# An antibody Fv against a Nocardia cold-shock protein

The target was a cold-shock protein from Nocardia, one of a family of small nucleic-acid-binding proteins. The site was a face of β-strands bearing aromatic and charged side chains, together with the adjoining loops.

Target: MDRDEVLSSLSNGRFVVVKGMVKWYDEAREFGFIDALDGGPDYLVEAEDLIGCGGRLSAGRIVEFDVTVVPKGPRALRVRAV

Starting Fv: VH: EVQLQQSGPELVKPGASVKMSCKASGYTLTFYFTHWVKQKPGQGLEWIGYIATRIDFIKYNEKFKGKATLTSDKSSSTAYMELSSLTSEDSAVYYCARDSGMLYWGQGTLVTVSA VL: DIVMTQSPATLSVTPGDRVSLSCRASQSIDIGLHWYRQKSHESPRLLIKYVSFLLSGIPSRFSGSGSGSDFTLSINSVEPEDVGVYYCQNDNYGPDTFGSGTKLEIK

The predicted pose of the binder on its target:
């Protein structure tokens, strides 16, 4: 599924599970970015959206997540290690 | 179609400054990190830094602190780099590139510093 | 700063050869390594992300391996179009840095 199809699915209220790789995560500032690996946008991840990660993520970790787009840009929700 | 269009070549004197541009089209500039890379003639690639407008953050390679200044303008979808106090060592092609990994690159801006 | 060391500096080969390009980081960068090829008079092109993820449109003869501080780009049967300079790049929290490059040329 390409980027336009993902964005269209979000506008229809459907969530799409995406795989990505943690680019970096700043524990002190409680956010980071995930590379979707398909040339698409980087997804913002915040501490509140981590599942089973103990409030942290390591760079290079493979994750699955749901996507949404907010005014500040694409976000990752329900982020979990695979 | 994703494109990064860079400003044209610059011929400048030592001691001057130059500001070059990188206009993004086909994507939302603030959703991505924009990197700048230096390449001297016949030499390798040297990372200058990136600007992440979404989080109001700029990261510089230590070597380029004080030399390069990165900015962006959301309304024109354009990233900028200014180089100050130019010397012959600054003569190079300068690329902008979109993260992540640098998948899309501009065509480069040639800067020639000549007395 | 993380120093990326590439070897050899130049690799002269015959079409059909299997080749390996080495990249070593001065400290662990986990899997935060990307590979690029730059042809004469062109911008660099991303080939492989995160050690082994081959980008769409890149021939399957290219592959990457390694982890930590030792990484390899392999081409299992070199074609004339593969000539160019290959760069590895660190993309782990420190300053992003490129290796010095390996020039691949045809004999």
């Amino acid at each position: 599924m390409d980027r336009d199809e993902v964005l269209s699915s979000l506008s229809n209220g459907r969530f799409v599970v995406v795989k990505g790789m943690v680019k970096w995560y700043d524990e002190a500032r409680e956010f980071g970015f995930i590379d979707a690996l398909d040339g698409g946008p980087d997804y913002l991840v915040e501490a509140e959206d981590l599942i089973g990660c103990g409030g942290r993520l390591s760079a290079g970790r493979i994750v699955e997540f749901d996507v949404t787009v907010v005014p500040k840009g694409p976000r990752a929700l329900r982020v979990r290690a695979v | 179609e994703v494109q990064l269009q860079q400003s044209g070549p610059e011929l400048v004197k030592p001691g001057a400054s130059v500001k070059m541009s990188c206009k993004a089209s086909g994507y939302t500039l603030t959703f991505y990190f924009t990197h700048w890379v230096k390449q001297k003639p016949g030499q390798g690639l040297e990372w200058i830094g990136y600007i992440a407008t979404r989080i109001d953050f700029i990261k510089y390679n230590e070597k380029f602190k004080g030399k390069a200044t990165l900015t962006s303008d959301k309304s024109s979808s354009t990233a900028y780099m200014e180089l100050s106090s130019l010397t012959s060592e600054d003569s190079a092609v300068y690329y902008c590139a979109r993260d992540s990994g640098m998948l899309y690159w501009g065509q480069g801006t040639l800067v020639t510093v000549s007395a | 700063d993380i120093v990326m060391t590439q070897s050899p500096a130049t690799l002269s080969v015959t079409p059909g050869d299997r080749v390996s390009l080495s990249c070593r980081a001065s400290q662990s960068i986990d899997i935060g390594l990307h590979w690029y090829r730059q042809k004469s008079h062109e911008s660099p092109r991303l080939l492989i992300k995160y050690v082994s993820f081959l980008l769409s449109g890149i021939p399957s003869r290219f592959s990457g391996s390694g982890s930590g501080s030792d990484f390899t780009l392999s081409i299992n049967s070199v074609e004339p179009e593969d000539v160019g300079v290959y760069y590895c790049q660190n993309d782990n929290y420190g300053p992003d840095t490129f290796g010095s490059g390996t020039k691949l040329e045809i004999k």

Nothing was assayed: every structure and every effect on binding was a computed prediction. Numbering is sequential along each chain, and binder residues are labelled heavy or light. Each candidate was compared with the parent, the best design so far, and its replacements were kept only if it became the new parent.

## The heavy chain on the aromatic face

The first candidate combined heavy A52I and R54M. The alanine had no lasting contact, while the arginine lay against target F33 and hydrogen-bonded to the backbone of target K72, G73 and P74. The predicted interface was more stable, and this became the parent. Both new side chains touched target F33, and the methionine also met K72 and G73. Nonpolar packing around the ring probably outweighed the lost hydrogen bonds, though neither replacement was tried alone.

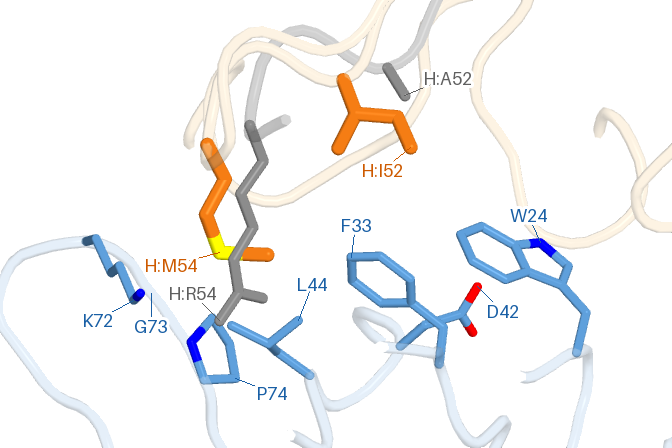
Heavy A52I and R54M, with old side chains gray and new ones orange, beside target residues in blue, including F33, K72, G73 and P74. Each close-up shows one of several predicted models, with close polar atoms joined by dashes; the text counts only contacts that most of the models share.

Heavy F31R and light Y93D removed rings that had rested on target G73 and P74, and on target W24 and D26, respectively. The complex was expected to be far less stable. The binder could not be placed reliably, so a poor fit of charges at these packing positions was only an inference.

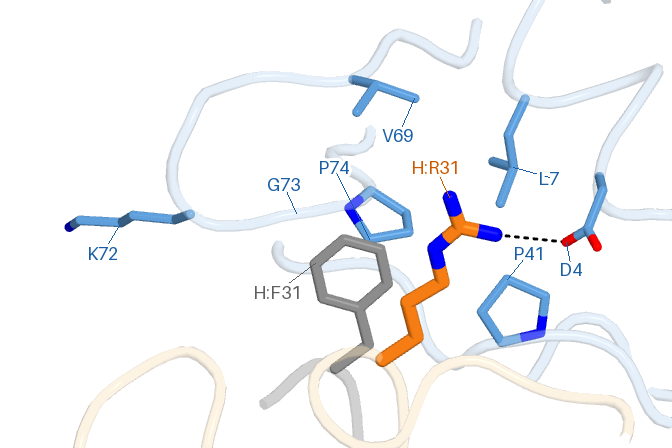
Heavy F31R near target P41, V69, G73 and P74.

Heavy F31S and F33L replaced the ring on target G73 and P74 and the ring on target W24 and F33. This variant was predicted to bind far less tightly than the parent. No dependable structure emerged, but the smaller side chains plausibly gave up aromatic packing.

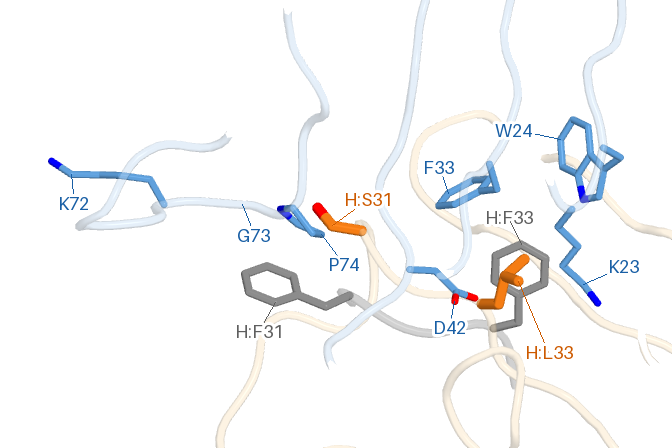
Heavy F31S and F33L near target W24, F33, G73 and P74.

## The stretch from target D35 to D42

Light F53Y added a hydroxyl to a ring lying on target L37. With it introduced, the computed affinity held about steady, and the parent stayed. The tyrosine kept that contact and hydrogen-bonded to the same residue's backbone, perhaps merely trading away a bond to water.

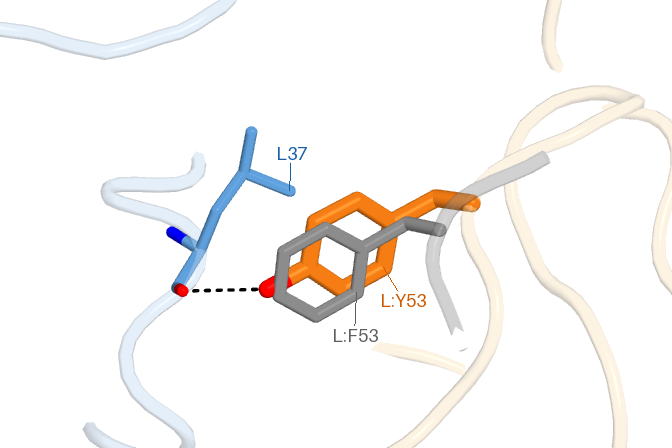
Light F53Y beside target L37.

Light F53Y returned alongside heavy S100A, which removed a hydroxyl bonded to target D42. Together they gave a severely compromised predicted affinity and an uncertain binding geometry. Since light F53Y alone had been neutral, the likely cause was loss of the serine's hydrogen bond.

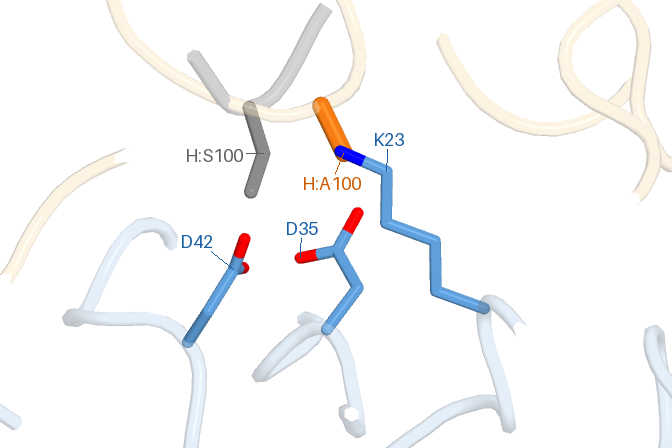
Heavy S100A near target K23, D35 and D42.

## CDR-H1 and the surrounding loops

Heavy F31W enlarged the ring on target G73 and P74, while heavy T53P changed a residue without a lasting contact. They produced a predicted gain in binding, and both were carried forward. The tryptophan kept the old contacts and extended to target P41 and V69. Broader nonpolar coverage probably helped, although the proline, still off the target, might have stiffened CDR-H2.

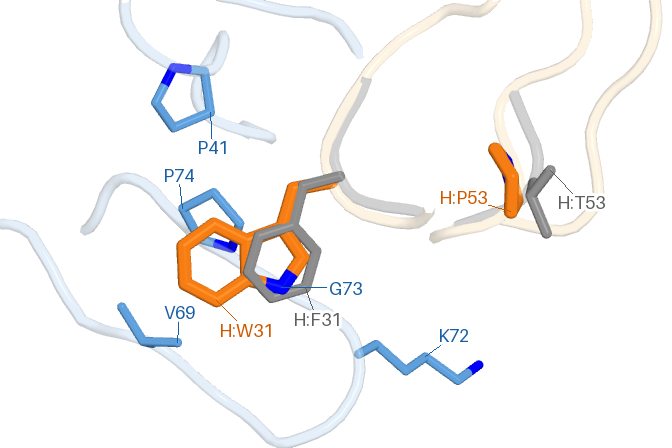
Heavy F31W and T53P with target P41, V69, G73 and P74.

Heavy W31V shrank that tryptophan, and light Y93K replaced a ring touching target W24 and D26. The modelled interface was far less stable. Valine reached only target P41 and P74, and lysine found no steady partner, so lost packing at either position could have been responsible.

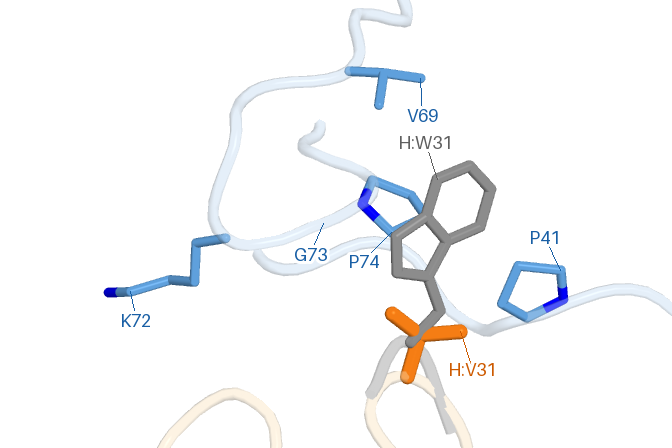
Heavy W31V near target P41, V69, G73 and P74.

Heavy F33Y added a hydroxyl to the ring on target W24 and F33, and heavy S100T added a methyl to the serine, now bonded to target D35 and D42. The complex was predicted to be far less stable, and its arrangement was unresolved. One or both positions may have lacked room for even a small addition.

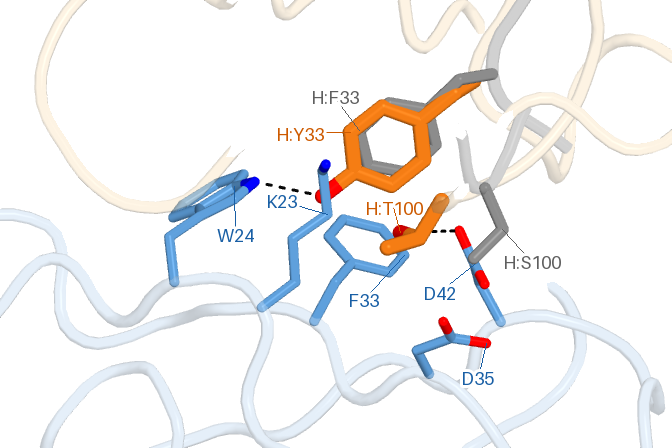
Heavy F33Y and S100T with target W24, F33, D35 and D42.

Light Y93F and G94R altered CDR-L3, where the tyrosine met target W24 and D26 and the glycine grazed W24. The variant was predicted to bind less tightly. Phenylalanine lost those contacts, and arginine still only brushed target W24. The missing hydroxyl or reduced backbone freedom might have mattered.

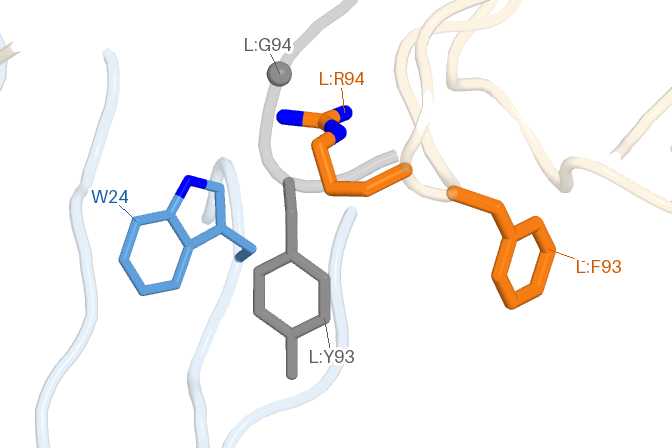
Light Y93F and G94R near target W24, with the old binder laid onto the new pose.

Heavy W31Q and F33S put polar groups in place of the rings covering the target's P74 patch and its W24 and F33. The computed affinity fell sharply. The binder shifted, with glutamine bonding to the backbone of target V70 and P71 and serine scarcely reaching D42. New hydrogen bonds apparently could not repay the lost aromatic packing.

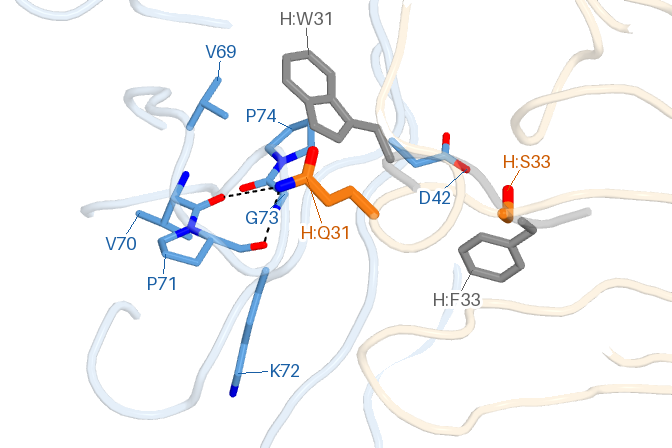
Heavy W31Q and F33S with target D42, V70, P71, K72 and G73.

Heavy Y32H changed a ring on target G40 and P41. It came with light Y50F, at a tyrosine that touched target M21 and L37 and hydrogen-bonded to D35. The pair gave a badly compromised predicted affinity. Histidine retained only target P41, while phenylalanine lay on target M21 and K23 without the hydrogen bond. Either loss could have contributed.

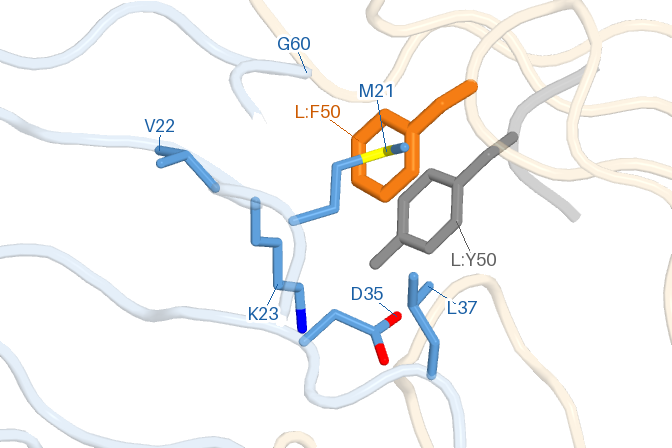
Light Y50F among target M21, K23, D35 and L37.

Heavy Y32L again replaced the ring on target G40 and P41, this time with heavy Y50F, at a tyrosine that skimmed target W24. They produced a large loss in predicted binding. The binder moved: leucine met target F33 and D42, phenylalanine made no steady contact, and heavy W31 left target P41 and V69. Heavy Y32 may have helped to position CDR-H1.

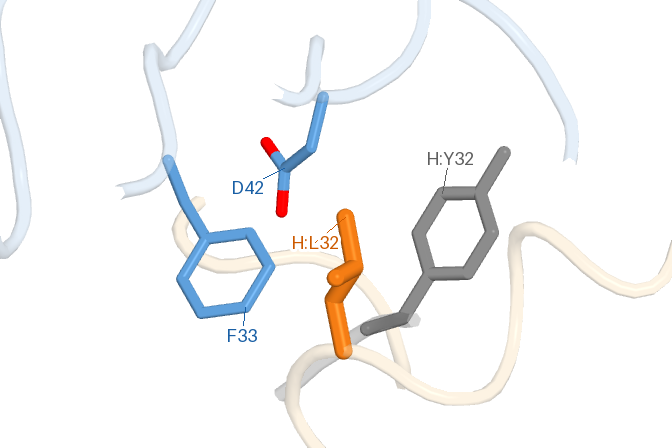
Heavy Y32L near target F33 and D42, with the old binder laid onto the new pose.

## The light-chain side

Light Y50T shortened the residue on target M21, D35 and L37, and heavy I52L reshaped the one on target F33. The modelled interface was about as stable as before, and neither was kept. Leucine preserved its contact, whereas threonine lost touch with the target. The contacts did not explain this tolerance, but it suggested that heavy Y32H had been the costlier partner of light Y50F.

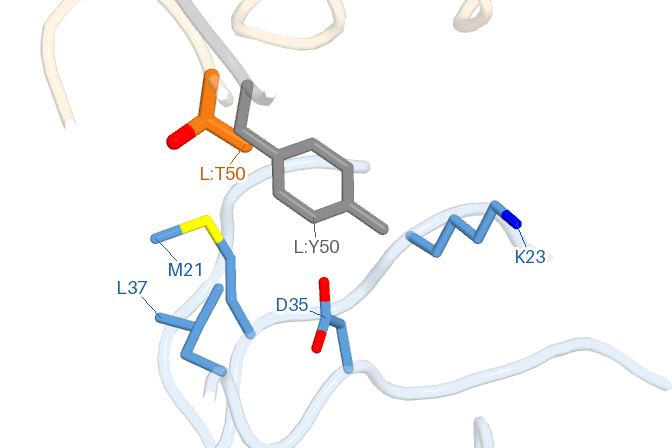
Light Y50T with target M21, K23, D35 and L37.

Light G32M gave a side chain to a CDR-L1 position that had no stable contact. The complex was expected to be more stable, and this became the parent. Methionine lay against target K23 and A59. Although some other contacts were lost, its flexible nonpolar chain probably filled unused space.

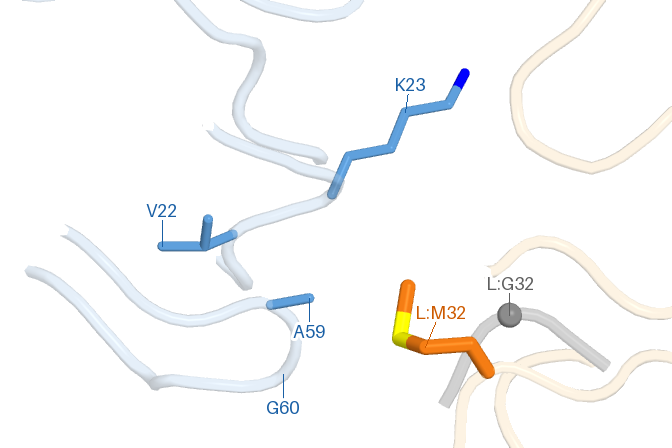
Light G32M beside target V22, K23, A59 and G60.

Heavy Y50W enlarged the ring that grazed target W24, and light Y93I replaced a tyrosine by then out of steady contact. The variant was predicted to bind about as tightly as the parent, which remained. Tryptophan settled on target W24 without evident net benefit, and isoleucine stayed clear of the target.

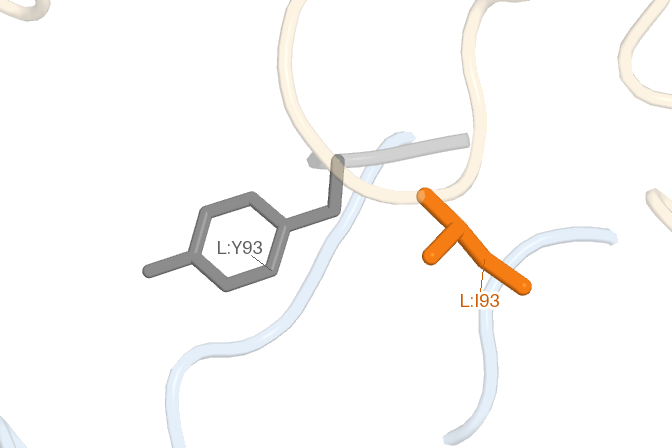
Light Y93I, with the old binder laid onto the new pose and no target residue near enough to draw.

## CDR-H3 and the strand face

Heavy G101S changed a CDR-H3 glycine that lacked a lasting contact. The computed affinity fell. Serine hydrogen-bonded to target D35, but heavy W31 lost target P41 and heavy Y32 lost target G40. Accommodating the serine seemingly disturbed packing elsewhere.

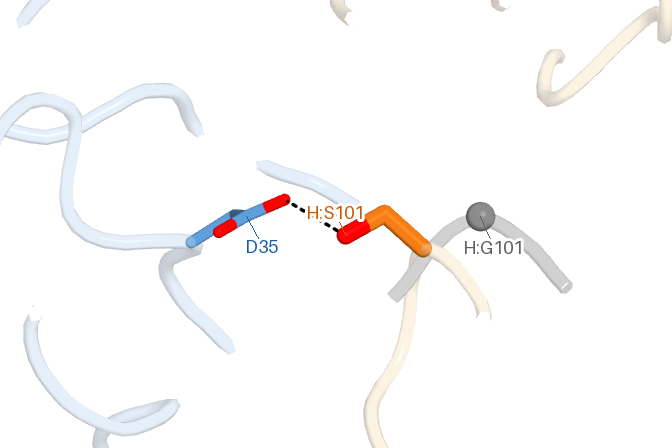
Heavy G101S beside target D35.

Heavy F33L removed the ring on target W24 and F33, and light D91Q neutralized an aspartate that hardly reached target K23. They gave a compromised predicted affinity. Leucine only brushed target D42, and glutamine remained marginal, making lost aromatic packing the likelier cause.

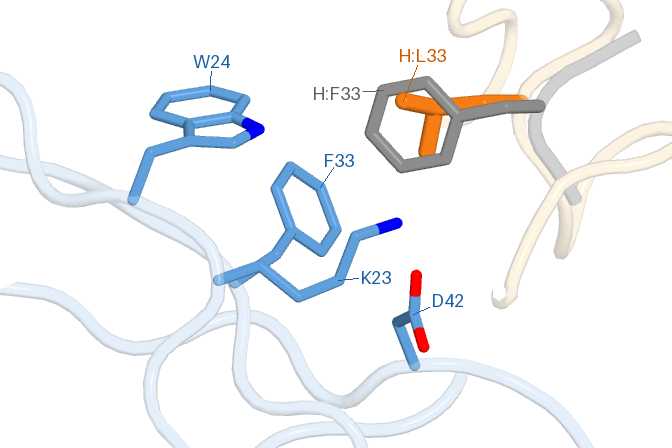
Heavy F33L among target K23, W24, F33 and D42.

Heavy I55V trimmed a side chain on target F31, F33 and L44, and light D91G removed the aspartate near target K23. They produced a predicted gain in binding and were kept. Valine held the same contacts, and glycine made none. Heavy F33 now also reached target K23 and D42, and heavy I52 regained target F33. The smaller residues perhaps let their neighbours settle closer, though their contributions could not be separated.

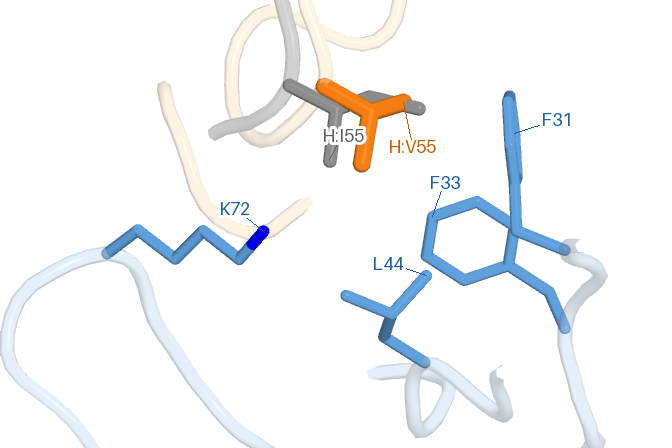
Heavy I55V beside target F31, F33, L44 and K72.

## The whole interface

That last candidate was the best overall, with a confidently modelled interface and predicted binding far better than at the start. It carried heavy F31W, A52I, T53P, R54M and I55V, and light G32M and D91G.

Final Fv: VH: EVQLQQSGPELVKPGASVKMSCKASGYTLTWYFTHWVKQKPGQGLEWIGYIIPMVDFIKYNEKFKGKATLTSDKSSSTAYMELSSLTSEDSAVYYCARDSGMLYWGQGTLVTVSA VL: DIVMTQSPATLSVTPGDRVSLSCRASQSIDIMLHWYRQKSHESPRLLIKYVSFLLSGIPSRFSGSGSGSDFTLSINSVEPEDVGVYYCQNGNYGPDTFGSGTKLEIK

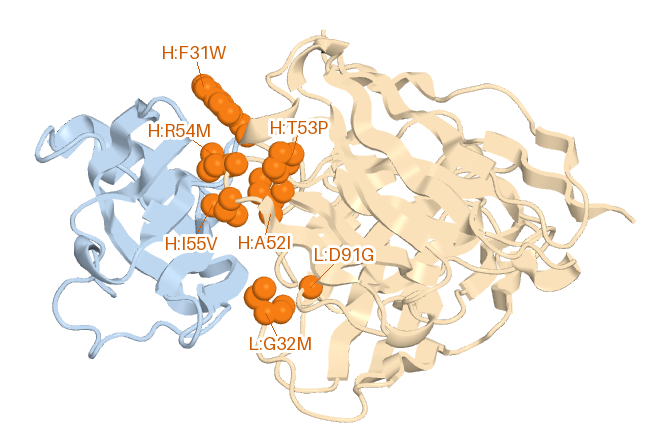
The final complex, with the target pale blue, the binder pale orange and side chains that differ from the start as orange spheres.

The predictions favored an aromatic CDR-H1: tryptophan at heavy 31 across target P41, V69, G73 and P74, tyrosine at heavy 32 on target G40 and P41, and phenylalanine at heavy 33 against target W24 and F33. They also favored nonpolar side chains at heavy 52, 54 and 55 around target F33, and methionine at light 32 beside target K23 and A59. At the polar part of the site, they preferred serine at heavy 100, bonded to target D42, and glycine at heavy 101. Salt bridges from heavy D99 to target K23 and from light K49 to target D35 were present at both start and finish, but were never probed.

The models argued against shrinking the CDR-H1 rings or making them more polar, although those changes always came paired with another replacement. They also gave little reason to chase extra hydrogen bonds: against this target, they favored extending nonpolar contact while preserving the aromatic packing.